Engineer: The site on this acylphosphatase mixes glutamates and lysines with a few hydrophobic residues along a helix, flanked by strands and a loop. How does a nanobody pair those charges and still find something nonpolar to grip?

The target sequence is: MAKRIAFEVYGLVQGVCFRDFTQRRANSYGITGWCRNTAQGSVQGEAQGEEEPLGKLMKDISSGPSHARVDGVDKTDIELKEGETKFQVVR

The starting nanobody is: QVQLVESGGGLVQSGDSLRLSCTASGRLSGFLAIGWYRQAPGKRRELVADIWSSGNMNYADSVKGRFTISRDNTKDTVYLQMNSLKPEDTAVYYCNALSKSTLQLYWGKGTQVTVSS

Predicted starting complex, target first:
């Protein structure tokens, strides 16, 4: 069964290719959604997919790419969205 | 809250074996994935091995053929059998679990493995 989550990643996560990393991993798992940098220095987004793929993404963003330091990840379940075909970095 | 307790770490010689155990405070069936990460001094924490509820298992390239992950659901315990240990395997090894229902990650406090030449 598909789920949709909102997430926010804290730490040294901007300027380290975090959004590109997240986009690549999400698309490889068949996850749709989006992520962006916030003015507060975090990366936030939404991800929709099956349980195991979402779990893989959660593990990936909790580690981050090689130059990132992830201090925390917040997650909230949200309603499914229809019509998404890919995971995108957005403004 | 989930608690994960590691045991079995220690000081061994190159070529030796060790078996790590991670016992969960809840049922293993409540996890989507459970496994092991390690962190050496000055390095980032890296995935060593994990086992998914689907039965899929993943290993870091550096440990393939030497390490084996397994689980015993009756004891709510996951094992890491580490054979042919090398000095490069020296690290703190952390048990990690991903809750199925919440997608929350839980971490143990870690157990030190030191491999002398």
């Amino acid at each position: 069964m598909a789920k949709r989550i909102a997430f926010e990643v804290y730490g040294l996560v901007q300027g380290v290719c975090f959004r590109d990393f997240t986009q690549r991993r999400a698309n490889s798992y068949g996850i749709t959604g989006w992520c962006r940098n916030t003015a507060q220095g975090s990366v936030q987004g939404e991800a929709q997919g099956e349980e195991e793929p979402l779990g893989k993404l959660m593990k990936d963003i909790s580690s981050g790419p090689s130059h990132a330091r992830v201090d925390g990840v917040d997650k909230t379940d949200i309603e499914l969205k229809e019509g998404e075909t890919k995971f995108q970095v957005v403004r | 809250q989930v608690q994960l307790v590691e045991s079995g770490g220690g000081l061994v010689q190159s070529g030796d074996s060790l078996r790590l155990s991670c016992t969960a405070s809840g049922r293993l069936s409540g996890f989507l994935a459970i496994g092991w990460y390690r962190q050496a001094p000055g390095k980032r924490r890296e995935l060593v091995a994990d086992i998914w509820s689907s039965g899929n298992m993943n290993y870091a390239d550096s440990v393939k053929g030497r390490f084996t992950i397994s689980r015993d659901n009756t004891k709510d315990t996951v094992y890491l059998q580490m054979n042919s240990l090398k000095p490069e395997d020296t690290a703190v090894y952390y048990c990690n679990a991903l809750s199925k229902s919440t997608l929350q990650l839980y971490w143990g406090k870690g157990t030190q493995v030191t491999v002398s030449s």

Analyst: All structures and binding effects here are computed, not measured. Numbering is sequential along each chain, not by an antibody scheme.

At the start, the binder's D50 forms a salt bridge with target K59, and its W52 lies across target E52, G55, K56 and K59. Binder L32 in CDR1 rests on target E51 and E52, CDR3 spans the helix and reaches target K75, and framework R44 hydrogen-bonds to the target backbone from S63 to S66. Each round alters the parent, the best binder so far.

Engineer: What does T102->A, in CDR3, do to the strength of the complex?

Analyst: It is predicted to strengthen it, and becomes the parent. Alanine keeps threonine's backbone hydrogen bond to target K75. Binder S101 gains a backbone bond to target E51, while binder K100 and L105 loosen their packing. A smaller side chain may let the loop settle differently.

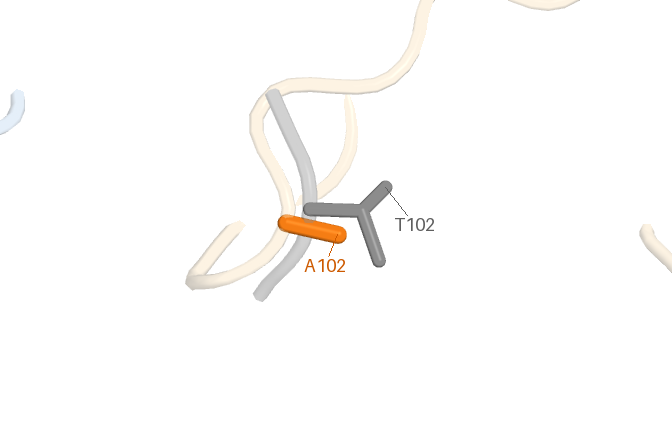
T102->A, with no target residue near enough to draw; close-ups show old side chains in gray, new ones in orange and target residues in blue. Throughout, dashed lines are the polar contacts of just the one model drawn; some don't hold up in repeat predictions, and the text doesn't count them.

Engineer: How does L98->P, also in CDR3, change affinity for the target?

Analyst: It lowers predicted affinity sharply, leaving no reliable pose. Leucine covers target G55 and K59. Proline has less reach and restricts the backbone, so it may both uncover the helix and distort the loop.

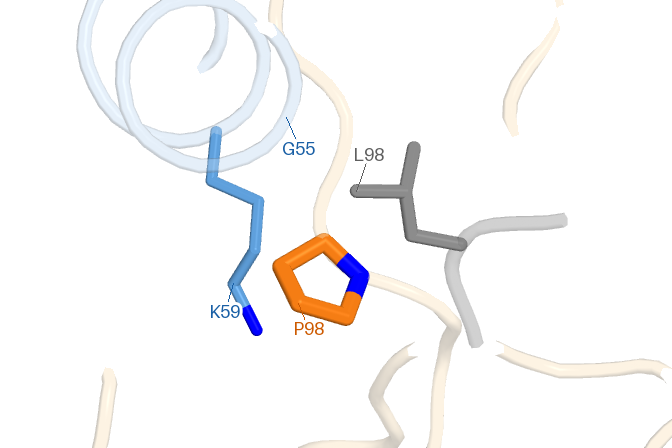
L98->P overlaid on the parent's pose, with target G55 and K59.

Engineer: Does A33->V/D50->S/L103->A leave binding intact?

Analyst: No, predicted binding is badly impaired, and the placement becomes uncertain. In the parent, A33 grazes target K59, D50 pairs with its charge, and L103 sits against target L54 and K75. Losing the salt bridge or the hydrophobic bulk could be responsible, but the substitutions cannot be separated.

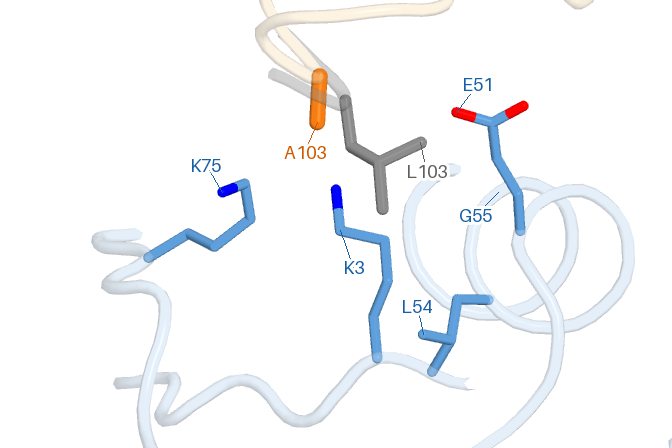
L103->A overlaid on the parent's pose, with target K3, E51, L54, G55 and K75.

Engineer: What does L98->F do to the complex?

Analyst: It weakens it greatly in the prediction. Phenylalanine trades leucine's contact with target G55 for M58, keeping K59, and the pose shifts. New contacts appear, but binder L32 leaves target E51 and E52. The rigid ring probably fits poorly over this part of the helix.

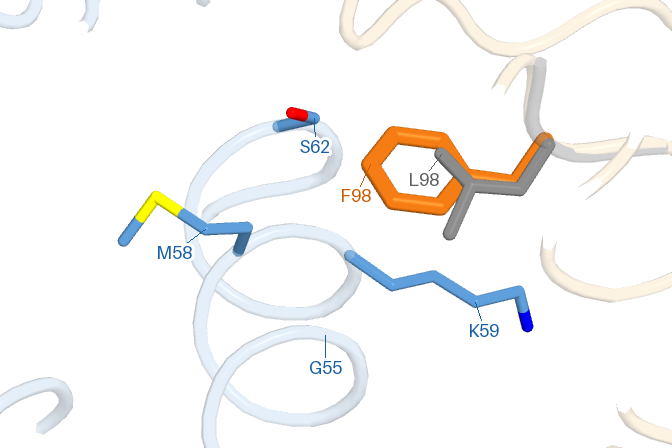
L98->F with the old binder overlaid on the new pose, beside target G55, M58, K59 and S62.

Engineer: How does A33->S/W52->Y/L98->P affect affinity?

Analyst: Predicted affinity falls steeply, with no dependable pose. The set replaces the tryptophan lying across the target helix and the alanine near target K59. Since L98->P does similar damage alone, we learn little about either.

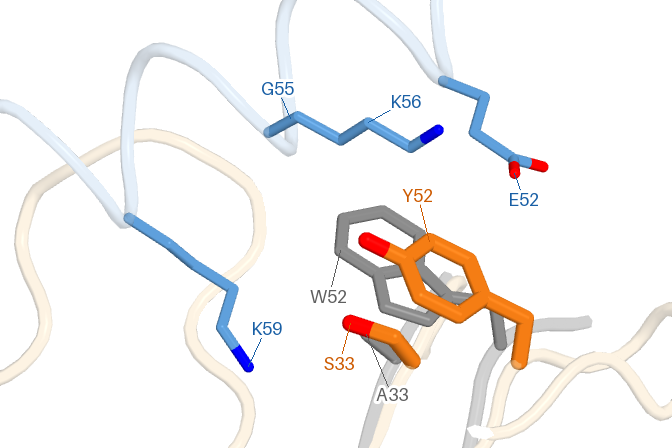
W52->Y/A33->S overlaid on the parent's pose, with target E52, G55, K56 and K59.

Engineer: Does binding survive L32->Q?

Analyst: No, it is predicted to suffer severely. Leucine packs against target E51 and E52; glutamine keeps the E52 contact and hydrogen-bonds to the E51 backbone. Glutamates have nonpolar stems, and covering those may be worth more than a new polar bond.

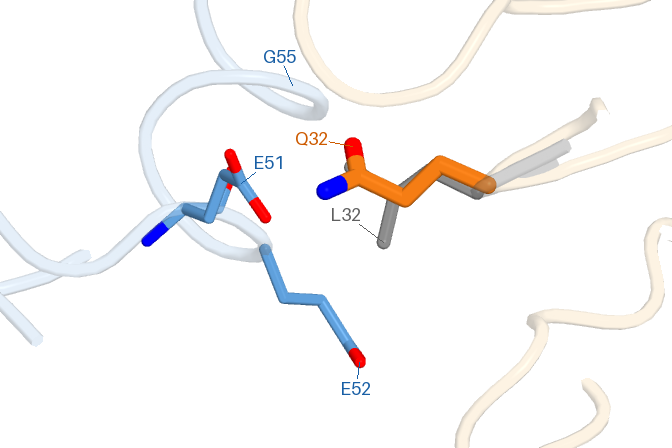
L32->Q beside target E51, E52 and G55.

Engineer: What does L103->I/L105->F do to the strength of the complex?

Analyst: It is predicted to weaken it greatly. Isoleucine keeps target L54 but exchanges K75 for K3 and M58. Phenylalanine presses on target M58, K59 and S62, which leucine only brushes. Binder S101 loses its bond to target E51, so the new shapes may displace CDR3, though neither is singled out.

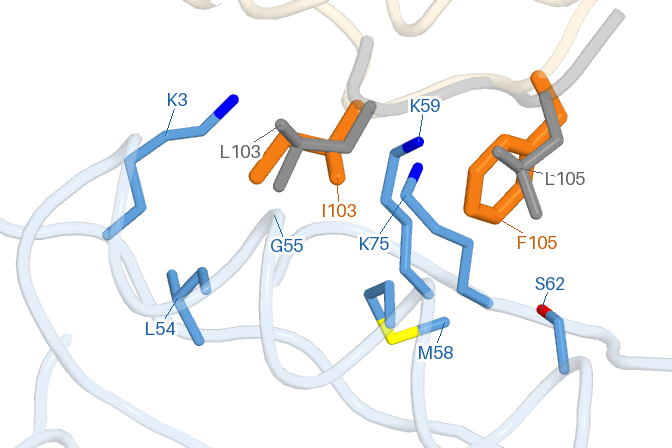
L103->I/L105->F beside target K3, L54, G55, M58, K59, S62 and K75.

Engineer: How does L105->V change affinity?

Analyst: It lowers it in the prediction. Valine also sits closer to target M58, K59 and S62, but binder R44 loses its backbone bonds to target S63 and G64 and approaches the like-charged target R25. Closer packing here seems to come at the framework's expense.

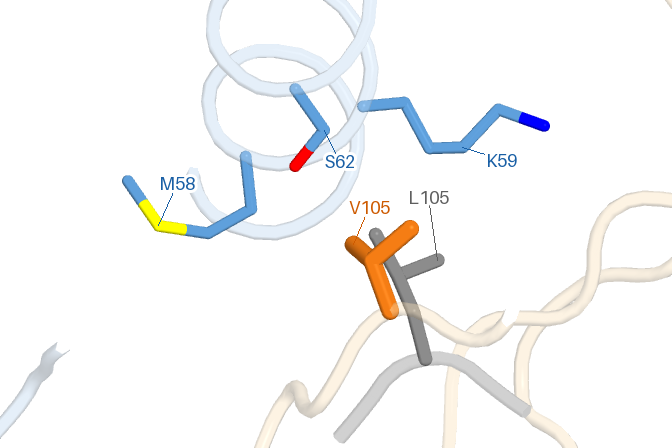
L105->V beside target M58, K59 and S62.

Engineer: Does N96->W, at the base of CDR3, leave binding intact?

Analyst: No, the predicted loss is large. Tryptophan packs against target K59, which asparagine hardly reaches. Binder W52 loses that same lysine, and binder R44 lets go of target G64 and A68. The bulky ring probably crowds an already occupied spot.

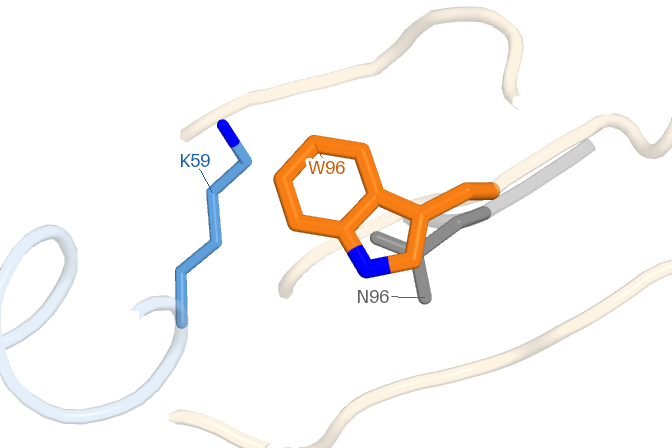
N96->W beside target K59.

Engineer: What does L98->M/K100->R/L105->M, all in CDR3, do to the complex?

Analyst: It is predicted to strengthen it, giving a new parent. M98 preserves the contacts with target G55 and K59, and M105 firms up a faint one with K59. Where lysine only skims target E51, R100 packs against it and forms a salt bridge, adding a backbone bond to target K3. Binder A102 now rests on target K75 and T76 and bonds through its backbone to D77. Flexible methionines and arginine's reach plausibly help, but the credit belongs to the set.

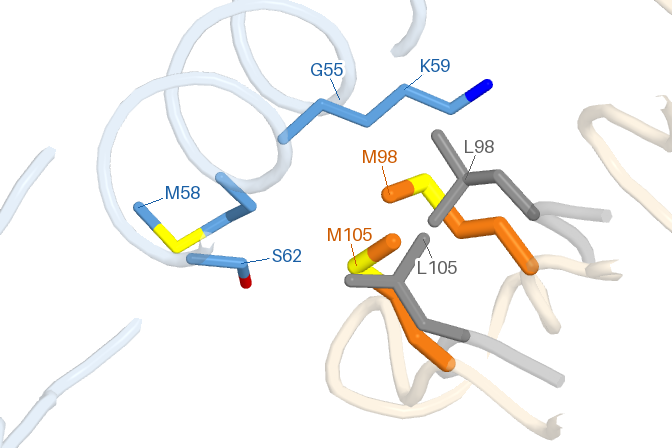
L98->M/L105->M beside target G55, M58, K59 and S62.

Engineer: How does L32->Q/S54->T/L103->Y change affinity?

Analyst: It lowers predicted affinity sharply. Q32 again swaps packing on target E51 for a bond to its backbone, and T54 loses serine's hydrogen bond to target E52. Tyrosine leaves target K3 and I5 and reaches E51, while binder R100 loses its salt bridge there. The ring may displace the arginine, although L32->Q is already costly alone.

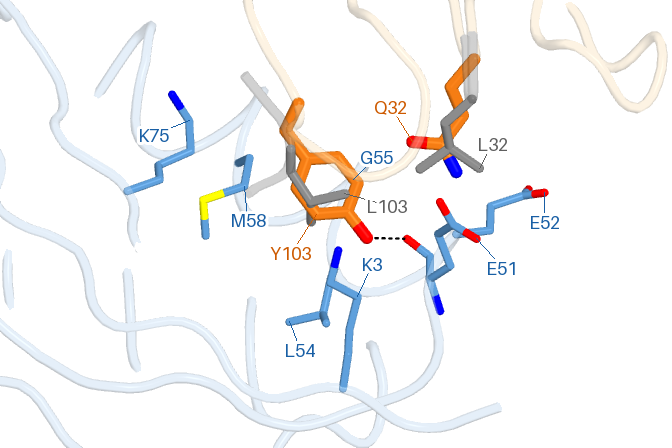
L103->Y/L32->Q beside target K3, E51, E52, L54, G55, M58 and K75.

Engineer: Does L32->V/D50->E/N56->K leave binding intact?

Analyst: No, it impairs predicted binding. Valine keeps target E51 and adds E52, and glutamate retains the salt bridge to target K59. However, the binder's new K56 lies near the target's own K56, and binder R44 loses much of its hold on the target loop. Repulsion or the longer acid could contribute.

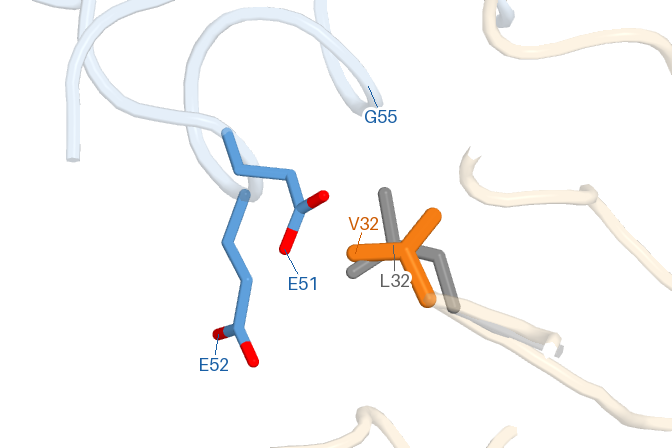
L32->V beside target E51, E52 and G55.

Engineer: What does R100->K/A102->T do to the strength of the complex?

Analyst: Restoring these starting residues is predicted to weaken it. Lysine loses the salt bridge to target E51 and the backbone bond to K3. Threonine gives up target T76 and D77 and only grazes K75. Both ends of this short segment loosen, so either could matter.

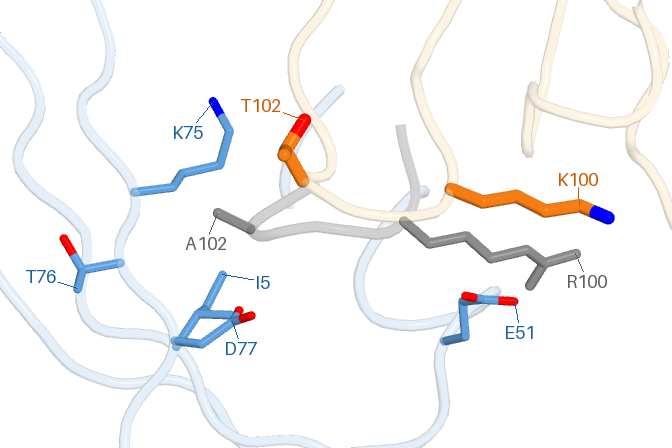
A102->T/R100->K beside target I5, E51, K75, T76 and D77.

Engineer: How does D50->F/N56->D, in CDR2, affect affinity?

Analyst: Predicted affinity drops steeply, and no convincing pose emerges. Phenylalanine cannot replace the salt bridge to target K59, and aspartate puts a negative charge where asparagine brushes target E52. Both are plausible costs.

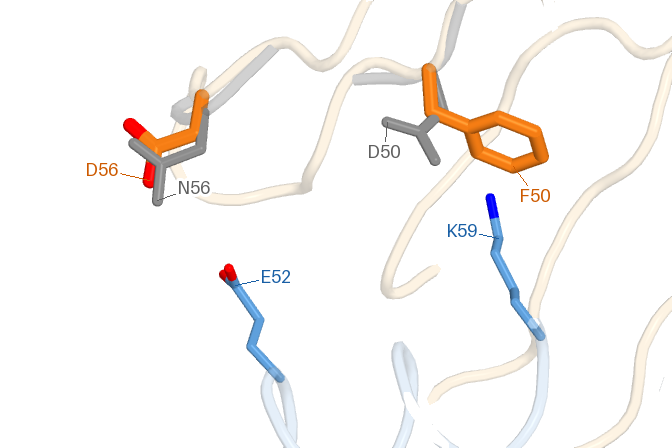
D50->F/N56->D overlaid on the parent's pose, with target E52 and K59.

Engineer: Does binding survive S54->N/N96->L/M105->Q?

Analyst: No, it is predicted to be heavily impaired, without a trustworthy pose. In the parent, S54 hydrogen-bonds to target E52, N96 lies near target K59 and M105 packs against that lysine. With no new contacts to read, the cause stays open.

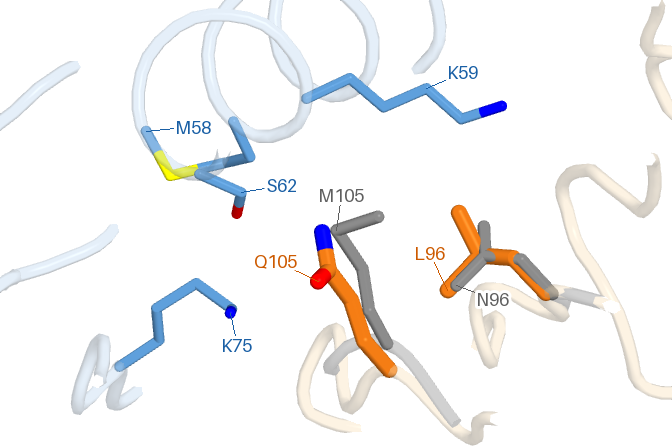
M105->Q/N96->L overlaid on the parent's pose, with target M58, K59, S62 and K75.

Engineer: What does A102->N do to the complex?

Analyst: It weakens it in the prediction. Like threonine, asparagine loses target T76 and D77 and scarcely meets K75, and binder L103 slips off target I5. This suggests that a small side chain lets CDR3 lie close to the strand.

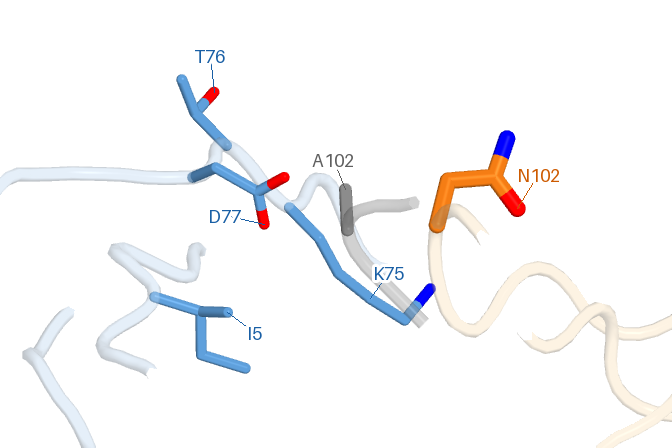
A102->N beside target I5, K75, T76 and D77.

Engineer: How does N56->K/N58->S, in CDR2, change affinity?

Analyst: It raises predicted affinity, and the pair is carried forward. Binder position 56 gives up a faint contact with target E52, and neither new residue touches the target steadily. Binder L32 regains packing on target E52 and binder S53 hydrogen-bonds to it, so the benefit may be indirect. N56->K also appears in an earlier losing set, so its effect alone is unknown.

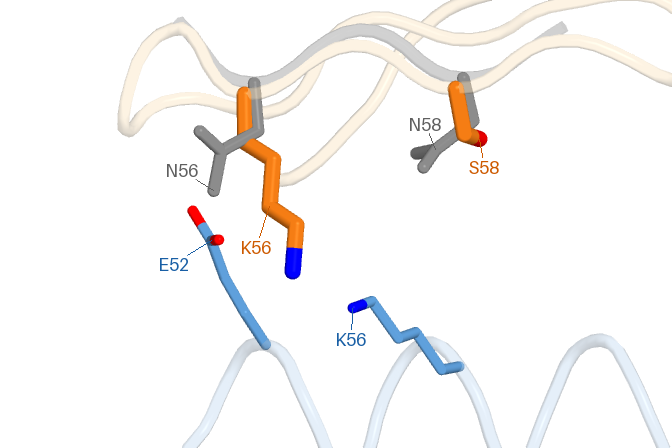
N56->K/N58->S with target E52 and K56.

Engineer: Does W52->K leave binding intact?

Analyst: No, predicted binding deteriorates drastically, and the pose is no longer credible. Tryptophan spreads over target E52, G55, K56 and K59. Lysine lacks that flat face and brings positive charge near the target's lysines, which probably compounds the loss.

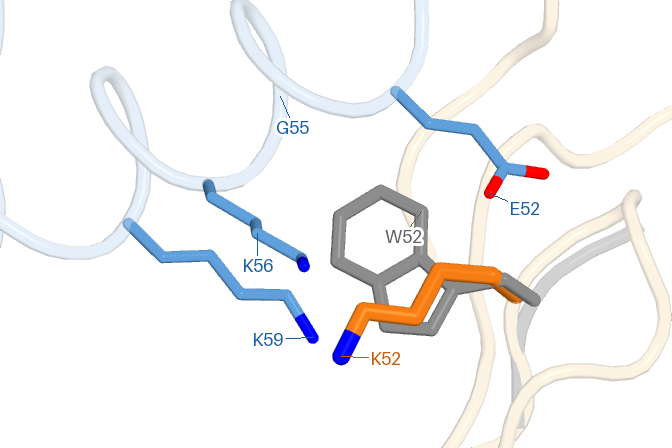
W52->K overlaid on the parent's pose, with target E52, G55, K56 and K59.

Engineer: Which design comes out best overall?

Analyst: The one carrying N56->K/N58->S/L98->M/K100->R/T102->A/L105->M. It is predicted to bind far better than the start, with a confidently modelled interface.

Its sequence is: QVQLVESGGGLVQSGDSLRLSCTASGRLSGFLAIGWYRQAPGKRRELVADIWSSGKMSYADSVKGRFTISRDNTKDTVYLQMNSLKPEDTAVYYCNAMSRSALQMYWGKGTQVTVSS

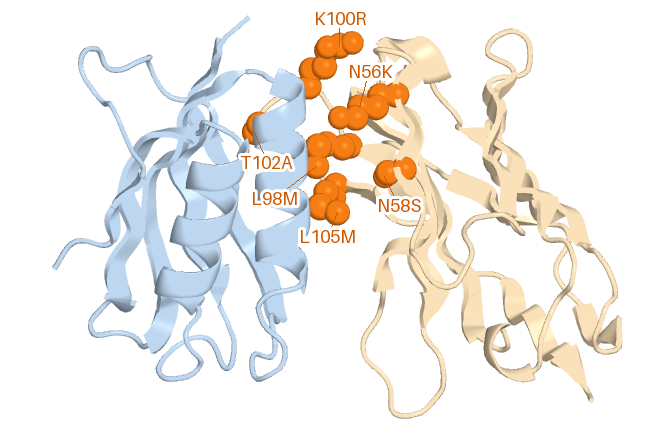
The whole final complex, with the target in pale blue, the binder in pale orange and side chains that differ from the start as orange spheres.

Engineer: So what does this target want from a binder?

Analyst: The predictions favor nonpolar cover on the helix, with polar partners around it. That means binder W52 and a flexible aliphatic residue at 98 over target G55 and K59, L32 against target E51 and E52, L103 by target I5, L54 and M58, and M105 on target K59. Alanine at binder 102 suits the strand from target K75 to D77.

The favored design also pairs binder D50 with target K59 and binder R100 with target E51, though neither position is varied alone. Its S53 and S54 hydrogen-bond to target E52, and its R44 holds the target loop's backbone.

In the binder, the predictions argue against proline or phenylalanine at 98, tryptophan at 96, glutamine at 32, lysine at 52, valine at 105 and larger polar residues at 102. A new contact tends not to pay when it dislodges established ones elsewhere.